Q: The target is a BetI-type transcriptional repressor C-terminal domain-containing protein from an Actinomycetota bacterium.

Target sequence: MRYLVEEDVAYQKVWLELQALAWSQPGLRERVARVHGEWRGVLLEAFERARVEHSIDIPVGVLVTLVTTFNEGVILNRASGISDGHAELLEWIERWLGDGDRGAQ

Starting nanobody, numbered sequentially along the chain: QVQLQESGGGLVQAGGSLRLSCAASGRTLIAITMGWFRQAPGKEREFVTAISLPGDSTNYADSVKGRFTISRDNAKNTAYLQMNSLKPEDTAVYYCAGTILFGGLLEEDVQYWGQGTQVTVSS

Structure prediction before any mutation:
Amino acid sequence: MRYLVEEDVAYQKVWLELQALAWSQPGLRERVARVHGEWRGVLLEAFERARVEHSIDIPVGVLVTLVTTFNEGVILNRASGISDGHAELLEWIERWLGDGDRGAQ
Amino acid sequence: QVQLQESGGGLVQAGGSLRLSCAASGRTLIAITMGWFRQAPGKEREFVTAISLPGDSTNYADSVKGRFTISRDNAKNTAYLQMNSLKPEDTAVYYCAGTILFGGLLEEDVQYWGQGTQVTVSS
Repeated sequence: MRYLVEEDVAYQKVWLELQALAWSQPGLRERVARVHGEWRGVLLEAFERARVEHSIDIPVGVLVTLVTTFNEGVILNRASGISDGHAELLEWIERWLGDGDRGAQ
Repeated sequence: QVQLQESGGGLVQAGGSLRLSCAASGRTLIAITMGWFRQAPGKEREFVTAISLPGDSTNYADSVKGRFTISRDNAKNTAYLQMNSLKPEDTAVYYCAGTILFGGLLEEDVQYWGQGTQVTVSS
């Protein structure tokens, strides 16, 4: 199966580069943190709706942090041509979040 | 089971327009990136377009840039594909797709698929 070249690979690399620069530039660090906060706000809203709809008992902050952290790792690895294990972990996350038995706890 | 519900396909004359919709079903938790692939008879399925939270960033295959526009309504968990200036080469089954991954919509990353809707563009 052939995959299309993703134009957003270039966007993802710029985001990684900005984050690295922010380690040593306080003004840029504040801007990166603001973008992250806005981003997190959008995801918190979306995941709260899904959490309630599917009766997931995991705190919404934990869900969003898991997903965003996993995504940052995927971006970093793919910038280096590494994709090992991503499909398997994504499949596992879907089972974890999609199964109805979590309410038993 | 259907994870995404597509609508809006049909028959249209070349140069015409169609609008596809794709709504998350009750079993789809969240689609951070939504988009479409398409498959013409005898060909491999190919990426068409995607839109990703946050920021609603968009990506288009070269063959559809300037003619197709993707958008989303996050409150309804629904994506829309406006297809303008349709050509016979756009004839295909269009599959809605979704994932919790940012930005990219590689076929291997798709977690949620629609059933497919036929788009036929006649001369």

A: All structures and binding changes here are computed predictions, and none is a laboratory measurement.

Q: What do I30P in CDR1, D56K in CDR2 and F102T in CDR3 do together?

A: Predicted binding is stronger, and this variant becomes the working design. Pro30 keeps isoleucine's contacts with the target's Ala46 and Phe47 and adds Ala50. Thr102 gives up phenylalanine's packing on target Leu43 and Thr68, but meets Trp39 and adds hydrogen bonding to Asn71, a polar partner suited to its hydroxyl. Residue 56 has no steady contact before or after. The nanobody also shifts, so no single replacement can take the credit.

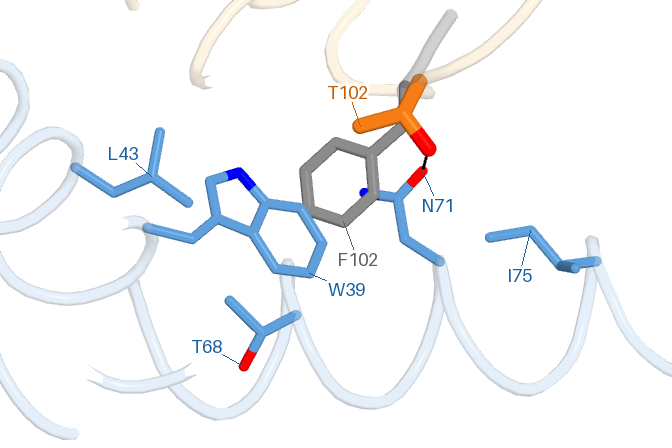
F102T near target Trp39, Leu43 and Asn71, with the old side chain gray, the new one orange and target residues blue. Throughout, dashed lines are the polar contacts of just the one model drawn; only those that persist from model to model count as bonds in the text.

Q: How about P54T in CDR2 with I100L, L101I and G104P in CDR3?

A: The variant is favored by the calculation, and all four replacements carry forward. Ile101 adds the target's Val74 to leucine's contacts with Phe70 and Leu90, perhaps fitting that nonpolar patch better. Pro104 trades a backbone hydrogen bond to target Asp8 for packing on Val9, and may stiffen the loop. Thr54 loses target Trp39 but keeps Val42, while Leu100 loses packing but keeps its backbone bond to Asn71.

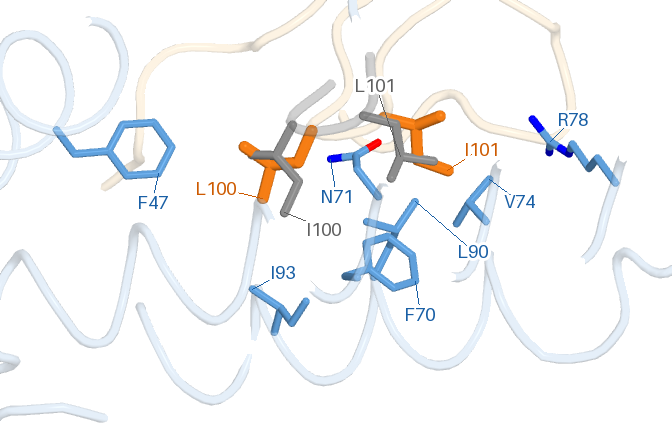
L101I and I100L beside target Phe70, Asn71, Val74 and Leu90.

Q: What happens with I101L and T102M in CDR3?

A: Predicted affinity is about the same, so the working design stays. Leu101 touches the same target residues as isoleucine, which tempers the idea that isoleucine fits better. The longer Met102 keeps the backbone bond to target Asn71 and also reaches Val5, Trp39 and Thr68, without any net benefit.

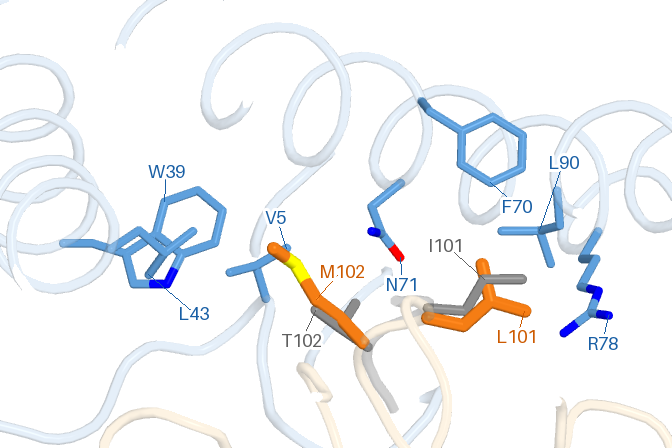
T102M and I101L among target Trp39, Phe70, Asn71 and Leu90.

Q: And R27S and L29G in CDR1, with G103L in CDR3?

A: This comes out far behind in the prediction. Arg27 lies against the target's His54 and Ile56 and forms a salt bridge with its Asp101; serine keeps only an uncharged contact with that aspartate. Glycine removes the Leu29 side chain from target Phe47, Leu63 and Leu97, plausibly a costly loss of hydrophobic burial. Leu103 gains a backbone bond to target Gln12, and the binder moves.

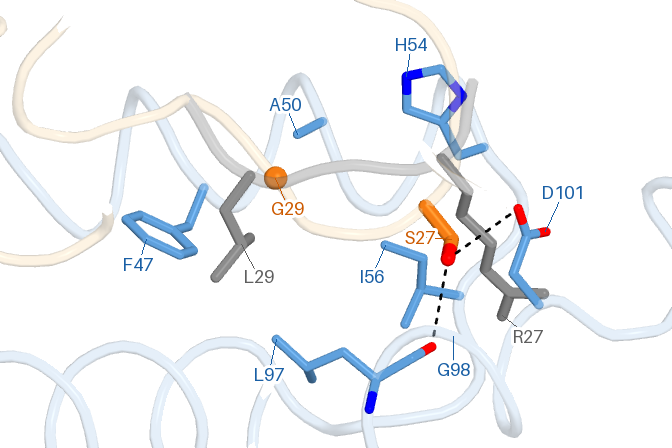
R27S and L29G near target Phe47, His54, Leu97 and Asp101.

Q: What about S52I and K56Q in CDR2?

A: The prediction is essentially level, and neither is kept. Residue 52 has no steady target contact as serine or isoleucine. Gln56 loses lysine's packing on the target's Tyr3, so that contact seems dispensable, or is offset by small gains elsewhere.

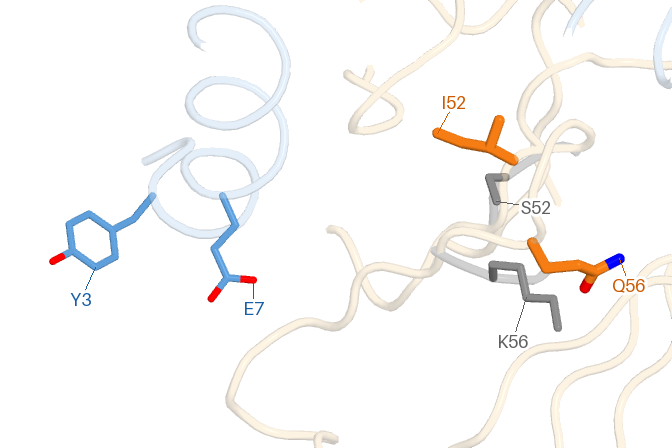
K56Q and S52I near target Tyr3 and Glu7.

Q: How do L29D and P30D in CDR1 fare with I101L and G103L in CDR3?

A: They are strongly disfavored by the calculation, which finds no reliable placement for the binder. Leu29 and Pro30 normally cover the nonpolar surface around the target's Phe47, where burying two carboxylates would be expensive. That is the likeliest cause, since I101L appears in a level variant, though Leu103 could contribute.

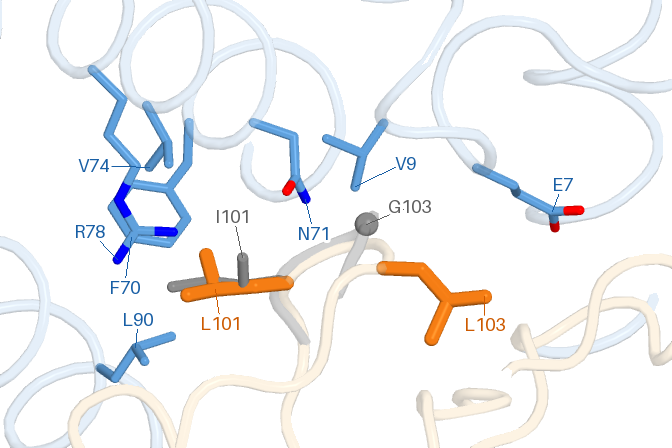
I101L and G103L, laid onto the earlier design's pose, near target Glu7, Phe70 and Leu90.

Q: What comes of G26L in CDR1, L53Y in CDR2, and T102L and P104M in CDR3?

A: Predicted binding is much weaker. Leu26 gains a backbone bond to the target's His54, Tyr53 packs on its Trp39 and Val42, and Leu102 holds Asn71 while adding Gln12 and Trp39. Met104 leaves target Val9 for Leu4 and Arg78. These contacts do not explain the loss, although the altered pose hints that the added bulk fits poorly.

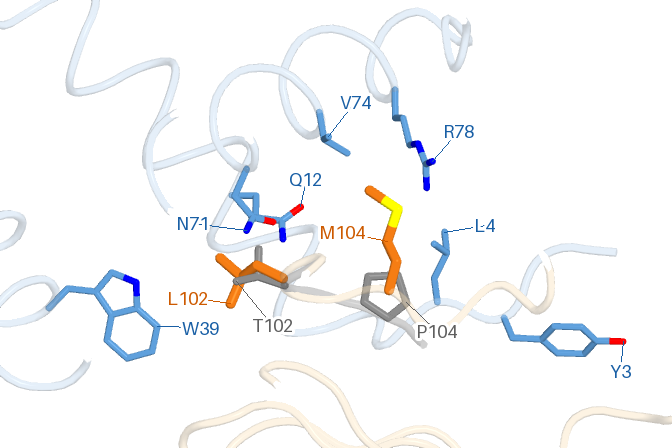
T102L and P104M near target Leu4, Trp39, Asn71 and Arg78.

Q: And P30K in CDR1 with Y112H in CDR3?

A: The pair is computed to be highly unfavorable, and the binding position becomes uncertain. Lysine puts a long, charged chain where proline rests on the target's Ala46 and Phe47. The shorter histidine may also miss tyrosine's hydrogen bond to target Glu94. Either could be responsible.

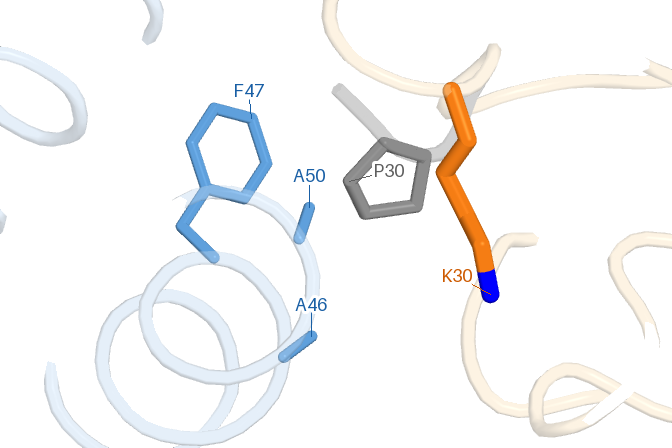
P30K beside target Ala46, Phe47 and Ala50.

Q: What do I32L in CDR1 and I101D in CDR3 do?

A: Predicted affinity is far lower, with no dependable pose. Leu32 only reshapes a side chain that packs on the target's Trp39 and Leu43. The stronger suspect is the binder's new Asp101, which brings a charge to the hydrophobic patch of target Phe70, Val74 and Leu90.

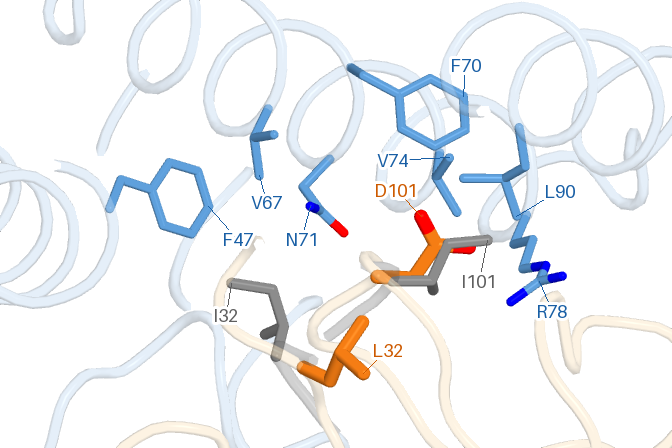
I101D and I32L, laid onto the earlier design's pose, near target Phe47, Phe70, Val74 and Leu90.

Q: What if T54P and K56D in CDR2 accompany I101L and T102M?

A: The variant comes out behind in the prediction. Leu101 keeps its patch and Met102 keeps target Asn71, and that pair alone is neutral, which points to CDR2. Pro54 moves from the target's Val42 to Trp39 and cannot donate hydrogen bonds. Asp56 loses target Tyr3 and may be repelled by the acidic stretch from Glu6 to Asp8.

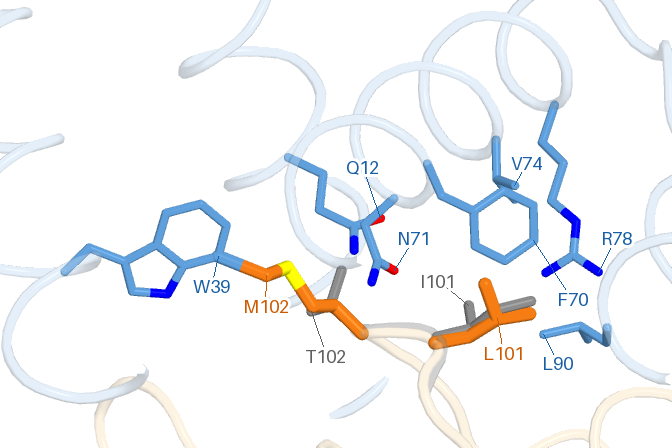
I101L and T102M near target Trp39, Phe70, Asn71 and Leu90.

Q: How about G26Y and R27G in CDR1, S52R in CDR2 and Y112V in CDR3?

A: Predicted binding is weaker, and the binder settles differently. Gly27 makes a backbone bond to the target's His54 but loses arginine's packing and salt bridge. Val112 loses tyrosine's hydrogen bond and packing with target Glu94. Tyr26 and Arg52 find no steady partner, so the loss plausibly reflects polar contacts given up for little return.

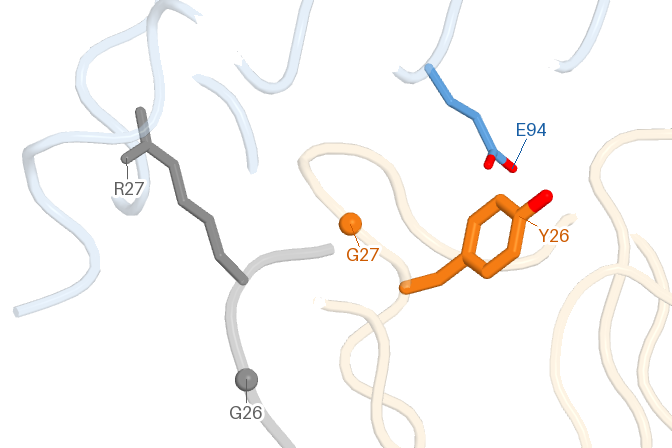
R27G and G26Y near target Glu94, with the old binder laid onto the new pose.

Q: What about L29W and P30K in CDR1?

A: The calculation strongly disfavors them and cannot place the binder with confidence. Tryptophan may be too large for leucine's site among target Phe47, Leu63 and Leu97. Lys30, however, again brings charge to a nonpolar surface, so tryptophan cannot be judged separately.

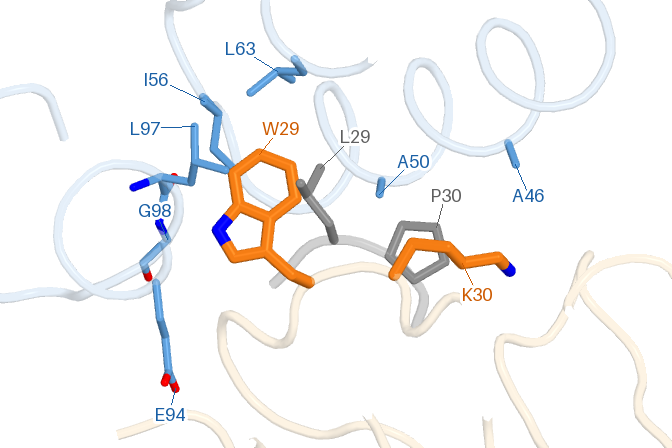
L29W and P30K near target Ala46, Ala50, Leu63 and Leu97.

Q: And R27Y and P30A in CDR1, with D109E in CDR3?

A: Predicted affinity is much lower. Tyr27 still packs on the target's His54 and Ile56 but cannot form the salt bridge to its Asp101. Ala30 keeps target Phe47 and loses Ala46. As the pose changes, the binder's Leu29 slips off target Phe47 and Leu97. Glu109 preserves aspartate's salt bridge with target Arg78, so CDR1 looks the likelier source of trouble.

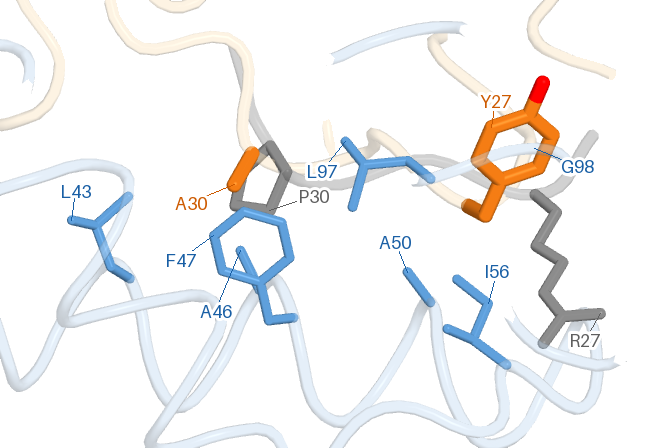
R27Y and P30A near target Ala46, Phe47, Ile56 and Leu97, with the old binder laid onto the new pose.

Q: What follows from I32Y in CDR1, K56I in CDR2, and L100Y and D109W in CDR3?

A: The set is computed to be very unfavorable, and no trustworthy pose emerges. The tyrosines may crowd the surface around the target's Leu43 and Asn71, where Ile32 and Leu100 sit. Trp109 removes the charge that pairs with target Arg78, and residue 56 loses the lysine that touches Tyr3. These effects cannot be separated.

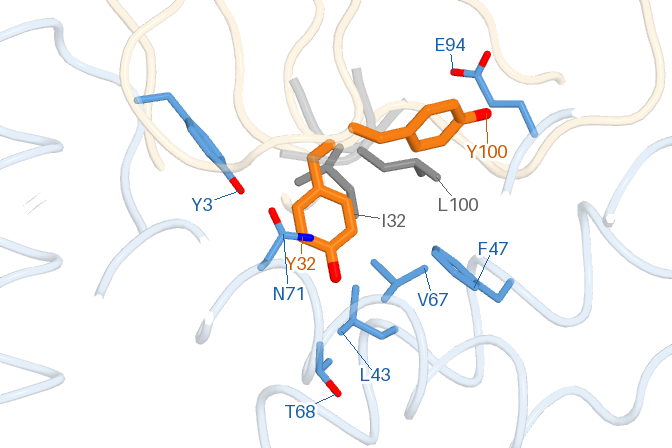
I32Y and L100Y near target Leu43, Phe47, Val67 and Asn71.

Q: How does P30S in CDR1 do with L100R, I101L and L106F in CDR3?

A: It falls far behind in the prediction, without a well-defined pose. Serine offers less nonpolar surface than proline to the target's Ala46 and Phe47, and Arg100 brings a long, charged chain beside the hydrophobic patch at target Leu90. Both seem likelier causes than the conservative Leu101 or Phe106, which replaces a leucine that only grazes target Arg78.

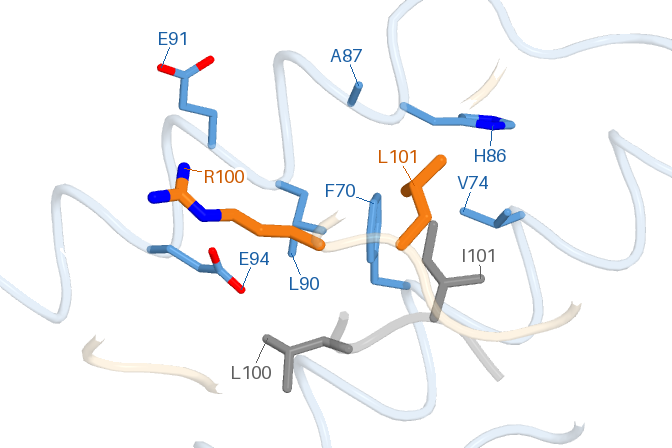
I101L and L100R near target Phe70, Val74, Leu90 and Glu94.

Q: What about G26T in CDR1, S57I in CDR2 and T99R in CDR3?

A: Predicted binding is far weaker, and the placement is unreliable. The original residues only brush the target's His54, Glu7 and Leu90, respectively, so lost contacts explain little. The larger side chains might clash or distort the loops.

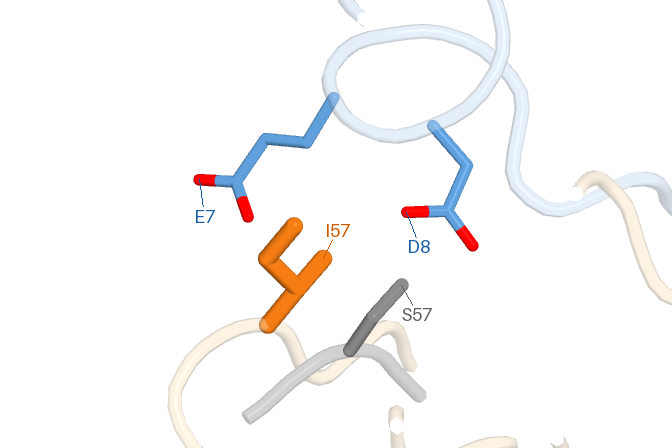
S57I beside target Glu7 and Asp8.

Q: And T28L in CDR1 with L106Y in CDR3?

A: Predicted affinity is higher, and this becomes the working design. Thr28 scarcely meets the target, whereas Leu28 packs on its Ile56, Leu97 and Asp101, extending the hydrophobic contact beside the binder's Leu29. Tyr106 turns a glancing contact with target Arg78 into steady packing, and aromatic rings suit arginine's flat, charged end. CDR2 also gains packing. Either replacement may contribute.

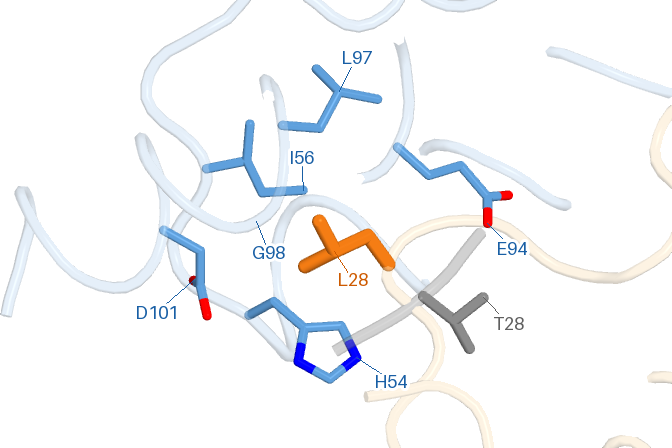
T28L near target Ile56, Leu97 and Asp101.

Q: What happens with L28F in CDR1 and Y106L in CDR3?

A: Predicted binding is about unchanged, so the working design stands. Phe28 leaves leucine's site and only skims the target's Ala50 and His54, while Leu106 loses the firm packing on target Arg78. The binder's Arg27 gains packing on target Asp101, but the contacts do not really explain the tie. Neither Leu28 nor Tyr106 appears indispensable.

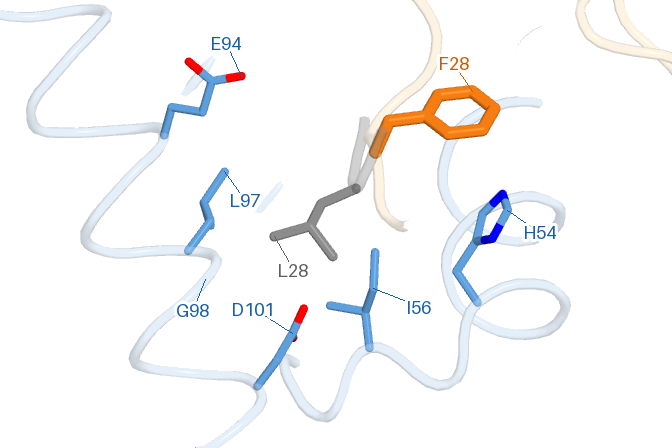
L28F near target His54, Ile56 and Leu97.

Q: Which design is best overall?

A: The one carrying T28L, I30P, P54T, D56K, I100L, L101I, F102T, G104P and L106Y. Its predicted binding is much stronger than the starting nanobody's, though the modelled interface is only moderately certain.

Final sequence: QVQLQESGGGLVQAGGSLRLSCAASGRLLPAITMGWFRQAPGKEREFVTAISLTGKSTNYADSVKGRFTISRDNAKNTAYLQMNSLKPEDTAVYYCAGTLITGPLYEEDVQYWGQGTQVTVSS

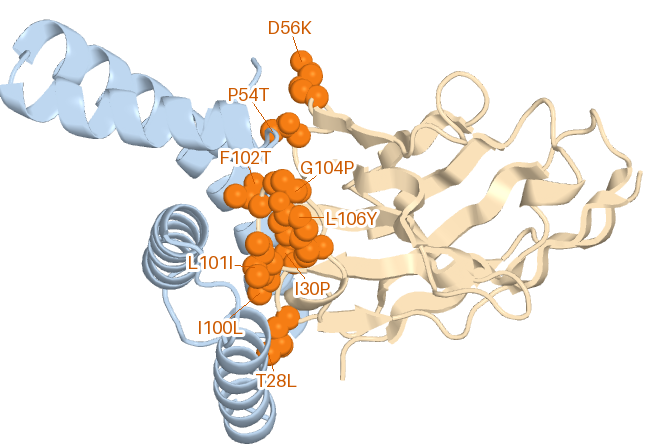
The whole final complex, with the target pale blue, the binder pale orange and side chains that differ from the start as orange spheres.

Q: What does this target want from a binder?

A: The predictions favor nonpolar side chains on two patches. In CDR1, Leu29, Pro30 and Ile32 cover the target's Leu43, Ala46, Phe47 and Leu63, and Leu28 can extend the contact to Leu97. In CDR3, isoleucine or leucine at 101 covers target Phe70 and Leu90. Beside it, the backbones of residues 100 and 102 bond to target Asn71, with threonine or methionine tolerated at 102.

Around these patches, they favor polar partners: Asp109 for the target's Arg78, Tyr112 for its Glu94, and Arg27 for an acidic neighbor, which is Glu94 in the final model. There, the binder's Ser52, Thr54 and Ser57 also hydrogen-bond to target Glu6 or Glu7.

The calculation disfavors variants with charge at binder positions 29, 30, 100 or 101, with Leu29 or Pro30 trimmed, with Arg27 or Tyr112 removed, or with several bulky additions. Since every variant combines replacements, these preferences are inferred from patterns, and whether any design really binds is unknown.